# A helical minibinder against a fungal NAD(P)-binding domain

A leucine on one of the target's helices, with a lysine next to it and another about a turn away, was the landmark of this site. Beyond it lay a loop carrying a further leucine, and a neighbouring helix presented a pair of aspartates. The target was an NAD(P)-binding domain protein from Sordariomycetes, and the binder was a 90-residue design built on two helices. All structures and binding outcomes here were computed, and none was measured.

Target sequence: MATPVPVASLGRDAKVSEAVRERLLPDYDVVHTCLDLSAAEVELPALFAGDLTIANAAGLGSNVSKPAGERAVPKIVLFGGDIPDDEVSRVTAAIRARTPSIRSIKVSKLDVLKAGGLGPNPDVIAKVYRKKIAKEEA

Starting binder: SGLSREEREERIRELENRLEEVKRSRRKFIREFRALYRELRRRLRESGDRRERRYLRMRIRALREHKVAMMKSYKGTMRELRRKIRELRQ

Here is the predicted structure of the unmutated complex.
């Protein structure tokens, strides 16, 4: 199908998250974004396992504006640079306990600096996500 | 009532495992920081362009500030984990 690949994310800043979502289209659609760890540990494992009725505490992502029957189950979980590695591991493990095959990608602040950015630049962040997703597919 | 001896020992092991994970993350971060710092310094030595040199200096400064913040964060996390372990061993 020629539809975007559905992904979900955990970040800390709603504006940055929305800007990154816009830049990942049309190839990737961020269907569900969490902004804190406790939401991510509840919402993401259920969503990746196929629960399209799961609450979205942050109200972010393209699933929010759709009825449950039109929502998408994500295939990849994305983590922002402000998310500690311990939290990345905990959320990834929680998702994989129910859905072992999911892919987990983080864009660190080191990645942004390496790519020529200085701060949370959505263009740079999206480019790094695309690069990492493509690399893990190989 | 509190934790049994067995529950307390298990909780200590979990915290010790988390402490080791944090130490590994810190070592990985230091390696990655050093590699990038070295590369940016190399580019700065080789650049003759005024705008490029200015931008490289800004990136080096941002990288050093990030290292300071991350090292402080690792230190705080390790201190908190060690405190919890000490409390369980009392």
């Amino acid at each position: 199908m020629a539809t975007p690949v559905p992904v979900a994310s955990l970040g800390r800043d709603a504006k940055v998250s929305e800007a990154v979502r816009e830049r990942l289209l049309p190839d990737y659609d961020v269907v569900h974004t969490c902004l804190d760890l406790s939401a991510a540990e509840v919402e993401l494992p259920a969503l990746f396992a196929g629960d399209l009725t799961i609450a979205n505490a942050a109200g972010l992502g393209s699933n929010v504006s759709k009825p449950a029957g039109e929502r998408a189950v994500p295939k990849i979980v994305l983590f922002g640079g402000d998310i500690p590695d311990d939290e990345v591991s905990r959320v990834t493990a929680a998702i994989r306990a129910r859905t072992p095959s999911i892919r987990s990608i983080k864009v660190s602040k080191l990645d942004v600096l390496k790519a020529g950015g200085l701060g949370p630049n959505p263009d740079v962040i999206a480019k790094v996500y695309r690069k990492k997703i493509a690399k893990e597919e190989a | 009532s509190g934790l049994s001896r067995e529950e307390r020992e298990e909780r200590i092991r979990e915290l010790e495992n988390r402490l080791e994970e944090v130490k590994r993350s810190r070592r990985k971060f230091i390696r990655e920081f050093r590699a990038l710092y070295r590369e940016l310094r190399r580019r700065l030595r080789e650049s003759g362009d005024r705008r490029e040199r200015r931008y490289l200096r800004m990136r080096i400064r941002a990288l050093r500030e990030h290292k300071v913040a991350m090292m402080k964060s690792y230190k705080g996390t390790m201190r908190e984990l060690r405190r919890k372990i000490r409390e369980l061993r009392q």

At the start, the binder's first helix laid F29 against target L110, and L36 against target L113 and K114. On the second helix, L63 rested on target L113 and H66 on K109 and L110, while Y55 and R59 hydrogen-bonded to the target backbone at G116 and L113, respectively. Each variant was made from the best design so far, called the reference, and compared with it. Substitutions always refer to the binder.

## Target L113 and the aspartate pair

E21W/L63V changed both helices. E21 had only grazed target D86, whereas L63 had packed against target L113. In this variant, the predicted bond with the target was far weaker than in the reference, and it was discarded. The binder could no longer be placed with confidence, so there were no new contacts to interpret, and either substitution could have contributed.

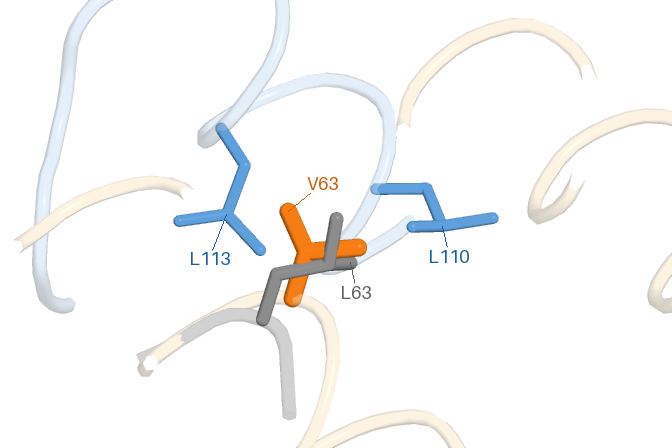
L63V beside target L110 and L113, with the old side chain in gray, the new one in orange and target residues in blue. Each close-up shows one of several predicted models, with close polar atoms joined by dashes; a bond that most other predictions lack is treated as absent in the text.

L63V was then tried alone, again replacing the leucine that lay on target L113. The binder was predicted to underperform the reference, so the starting design stayed. Again no reliable binding mode emerged. Valine is shorter and less comfortable in a helix, and it may have failed to reach L113. The loss was smaller than with the pair, suggesting that W21 had done additional harm.

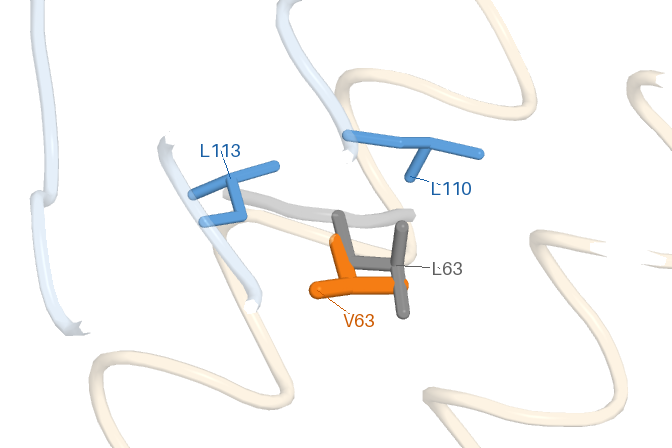
L63V with target L110 and L113.

S25F/A69E enlarged two small side chains: S25 had brushed target D85, and A69 had made no lasting contact. The pair left the modelled hold on the target tighter and became the reference. F25 packed against target D85 and D86, E69 formed a salt bridge with target K109, and the unchanged E21 gained a hydrogen bond to target S89. The ring probably covered surface that serine could not reach, while the glutamate complemented the lysine's charge. Their shares of the gain could not be separated.

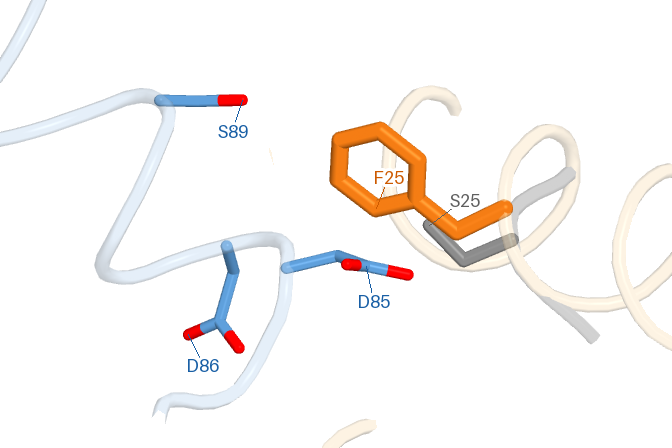
S25F with target D85, D86 and S89.

H66I replaced a histidine on the second helix that, in this reference, leaned on target K109. The predicted consequence was strengthened binding, and I66 was carried forward. The isoleucine kept the K109 contact and also reached target L113. A lysine's stem is hydrocarbon, so an aliphatic side chain probably suited the surface between these residues better than a polar ring did.

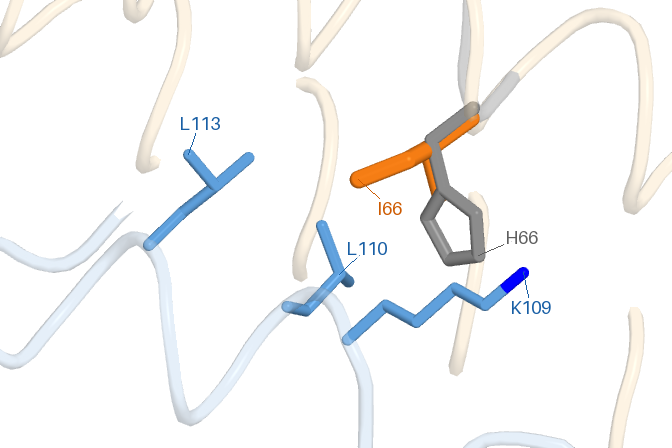
H66I with target K109, L110 and L113.

F25Y/E69A added a hydroxyl to the ring lying on target D85 and removed the glutamate paired with target K109. The computed bond with the target was weaker than in the reference, which was kept. Y25 still packed on D85 and hydrogen-bonded to target S89, but A69 had no steady partner. The missing salt bridge was a plausible cause, although a cost from partly burying the hydroxyl could not be excluded.

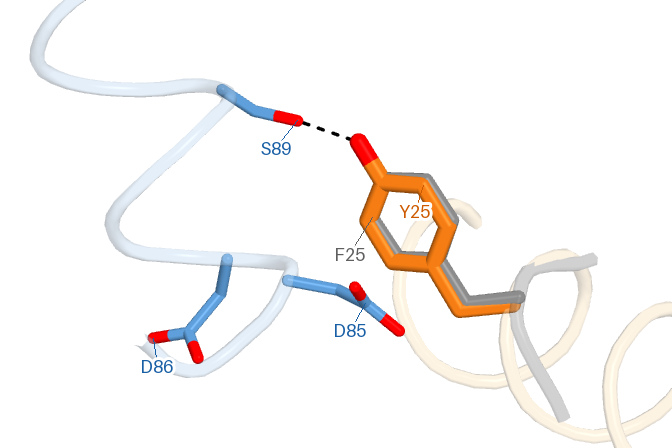
F25Y with target D85, D86 and S89.

## The L118 loop and the flanks of the site

M58L/E80R altered the second helix, where M58 had packed on L118 in the target's loop and E80 had no regular partner. The binder was predicted to perform about like the reference, and neither substitution was retained. L58 took over the L118 contact, and R80 made no steady contact. In this background, leucine appeared to be an adequate stand-in for methionine.

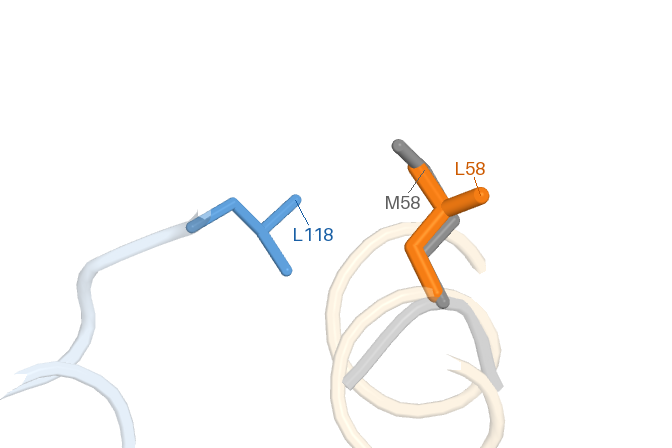
M58L with target L118.

L36F/E39K lay toward the end of the first helix. L36 had been resting on target K114, while E39 had not engaged the target. These substitutions tightened the predicted hold, and both entered the reference. F36 spanned target L113 and K114, whereas K39 found no steady partner. A broad ring covering both the leucine and the lysine stem was the likelier explanation, though the charge reversal was not tested alone.

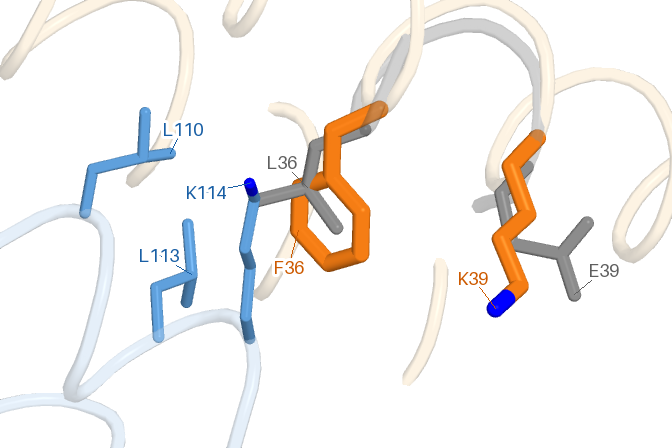
L36F and E39K with target L110, L113 and K114.

R18I/F36L came next. R18 had formed a salt bridge with target D86 and packed against the like-charged target R90, and F36 had covered target L113 and K114. Predicted binding was greatly weakened, and the variant was dropped. I18 packed on D86 and R90 but could not pair with the acid, and L36 still touched L113 and K114. Elsewhere, binder E32 gained a salt bridge to K114 and binder R59 lost contact with target L118. Losing the arginine's charge pair, the ring's bulk, or both may have outweighed any relief from repulsion by R90.

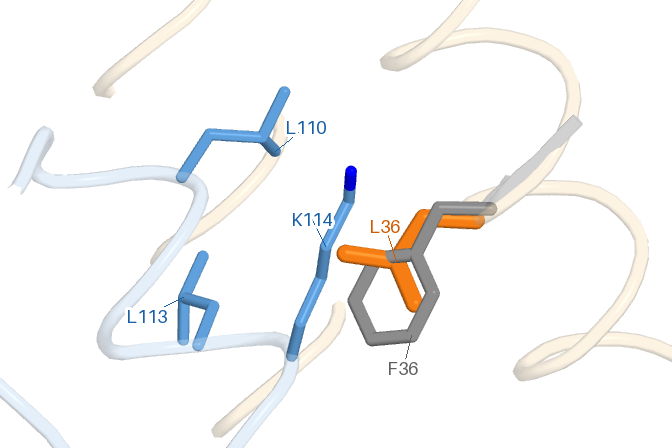
F36L with target L110, L113 and K114.

## Around target S89, D85 and K109

E20R reversed the charge of a first-helix residue with no steady target contact. In this variant, the modelled bond was about as strong as in the reference, which stayed unchanged. R20 did not engage the target either, so its charge presumably mattered little.

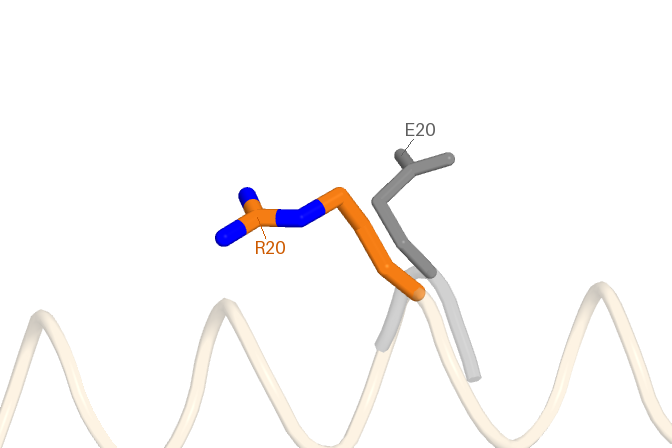
E20R, with no target residue near enough to be drawn.

E21L/F33D replaced the glutamate that hydrogen-bonded to target S89 and a phenylalanine that only skimmed target L110. The binder was expected to perform much like the reference and was not adopted. L21 merely brushed S89, and D33 stayed at the fringe of L110. Unless opposing effects cancelled, neither that hydrogen bond nor the ring at 33 contributed much.

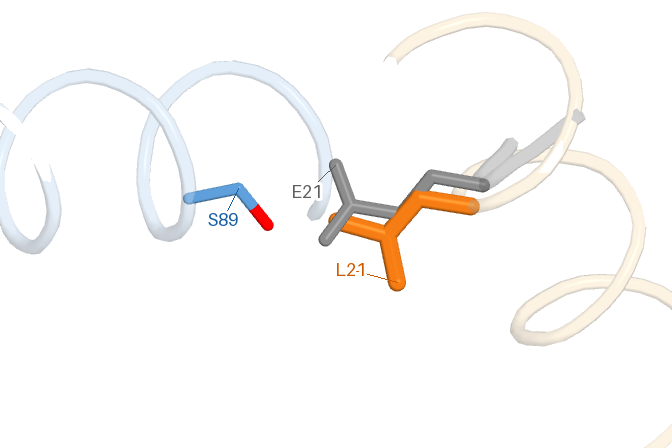
E21L with target S89.

E69L/Y74R changed two polar contacts on the second helix. E69 had packed against target K109 and formed a salt bridge with it, while lying near the like-charged target D82. Y74 had hydrogen-bonded to target D85. The pair left the computed hold far looser, and the reference stood. L69 scarcely reached K109, while R74 made a salt bridge with D85. That new charge pair evidently did not make up for what was lost. As with F25Y/E69A, removing E69 accompanied a predicted decline, but replacing the tyrosine may also have been costly.

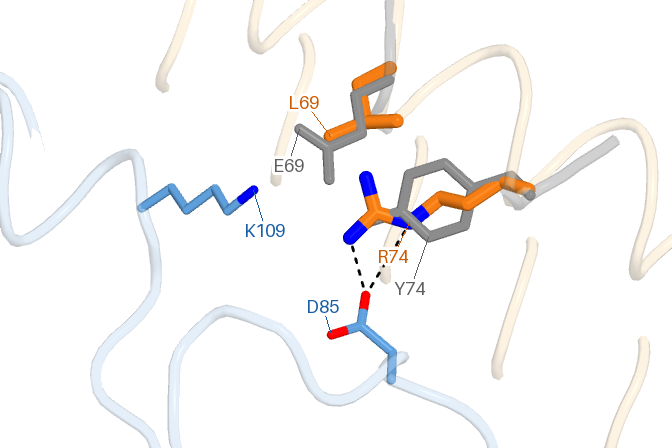
E69L and Y74R with target D85 and K109.

K72A trimmed a second-helix lysine that had no consistent target partner. The predicted consequence was essentially preserved binding, and the lysine was kept. A72 likewise made no steady contact. Binder R59 lost its packing on target L118 without an evident penalty, suggesting that this contact was dispensable.

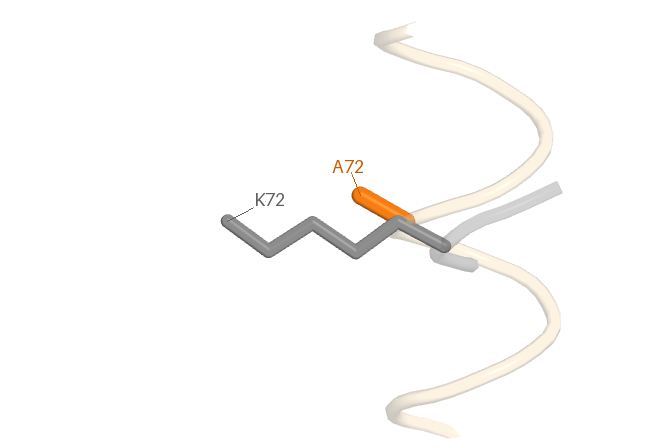
K72A, with no target residue within drawing range.

## The second helix and the binder's periphery

A62V/M70N enlarged an alanine that packed on target L113 and replaced a methionine that lightly touched target D85. The predicted bond was stronger than in the reference, and both substitutions were carried forward. V62 remained on L113, N70 had no steady contact, and binder R59 again lost its packing on target L118. Valine may have filled the space beside L113 more snugly, but the contacts alone did not explain the gain, and N70 could have contributed.

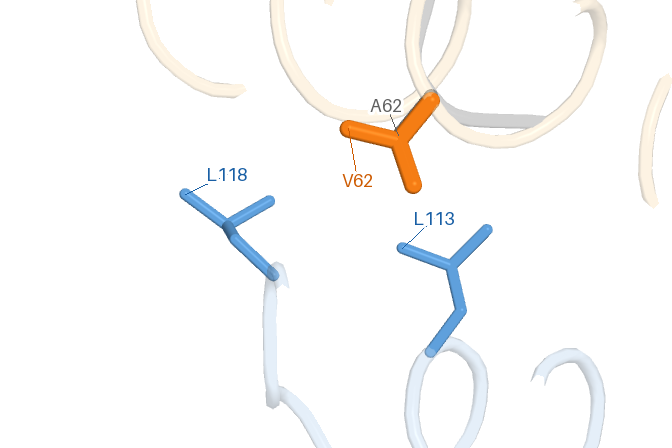
A62V with target L113 and L118.

E21N/R54A removed two charges. E21 had hydrogen-bonded to target S89 while sitting close to the like-charged target D86, and R54 had no stable contact. The binder was predicted to perform on a par with the reference, so neither substitution was kept. N21 only grazed S89 and A54 remained unengaged, while binder R18 gained packing on target R90 and binder M58 on target L118. As with L21, the hydrogen bond to S89 seemed expendable.

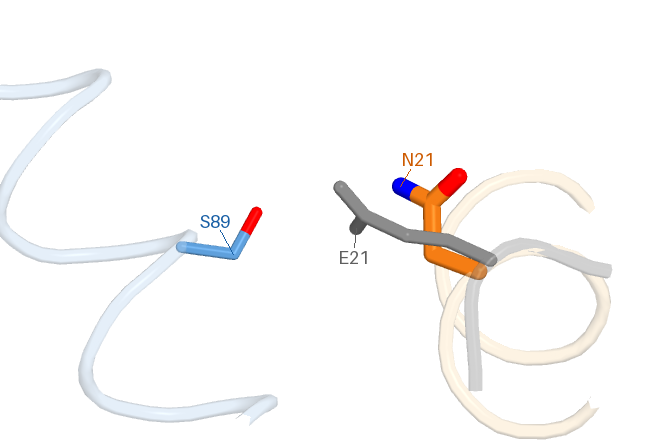
E21N with target S89.

R43K/M58L combined two conservative substitutions. R43 had no steady target contact, and M58 now only brushed target L118. They left the modelled hold far looser and were rejected. The binder adopted a different pose, with L58 against target V42 and K43 still without a partner. The original contacts offered no clear reason for this. Since L58 had been tolerated earlier, the cause could have been K43, the changed background, or their combination.

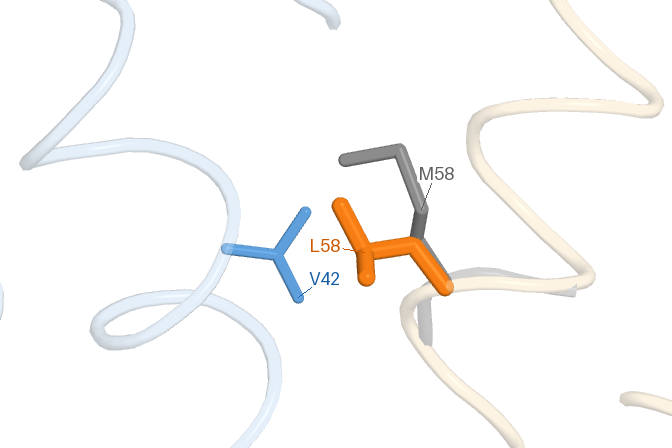
M58L with target V42, the reference binder superposed on the variant.

R5P/E65A changed a residue near the start of the first helix and another on the second, neither in regular contact with the target. Predicted binding was roughly preserved, and the reference remained. P5 and A65 made no steady contacts either. Proline was probably tolerated because it sat near the helix's beginning, where its missing amide hydrogen costs little.

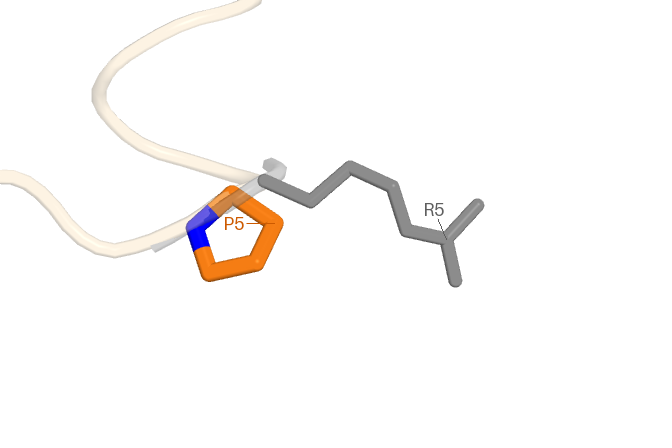
R5P, with no target residue close enough to be shown.

## The resulting interface

The best design overall was the A62V/M70N variant, which carried S25F/L36F/E39K/A62V/H66I/A69E/M70N relative to the start. It was predicted to bind far better than the starting design, with a confidently modelled interface.

Final binder: SGLSREEREERIRELENRLEEVKRFRRKFIREFRAFYRKLRRRLRESGDRRERRYLRMRIRVLREIKVENMKSYKGTMRELRRKIRELRQ

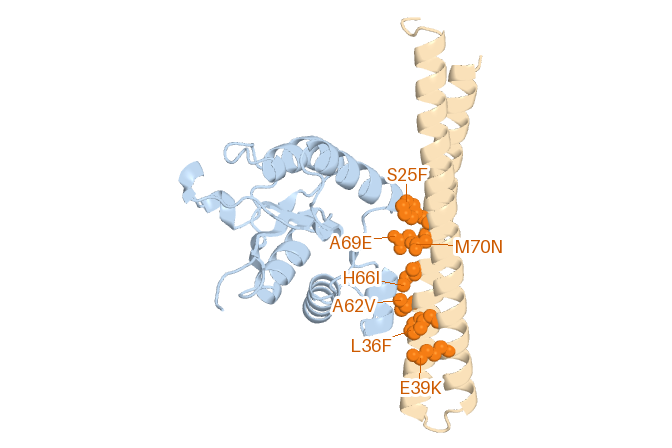
The whole final complex, with the target in pale blue, the binder in pale orange and side chains that differ from the start as orange spheres.

## What this target wanted from a binder

The predictions favored a close hydrophobic fit around target L113, supplied by binder F36, V62, L63 and I66, with F29 on neighbouring target L110. The clearest evidence came from single substitutions, which favored leucine over valine at 63 and isoleucine over histidine at 66. The phenylalanines at 25 and 36 and the valine at 62 each arrived with a second substitution, so their support was less direct.

Around that core, the favored designs had an acid at 69 for target K109, an arginine at 18 for target D86 and a tyrosine at 74 for target D85. Binder F25 covered target D85 and S89, and V22 and T77 packed on D86. Y55 and R59 hydrogen-bonded to the target backbone at G116 and L113, though neither was ever varied.

The predictions argued against shortening L63, against tryptophan at 21 alongside that change, and against variants that traded R18 or E69 for a nonpolar side chain. A new hydrogen bond or salt bridge did not guarantee a predicted gain. Changes confined to positions without target contacts made little difference, so the models favored attention to the packing on L113 and the charge pairs around it.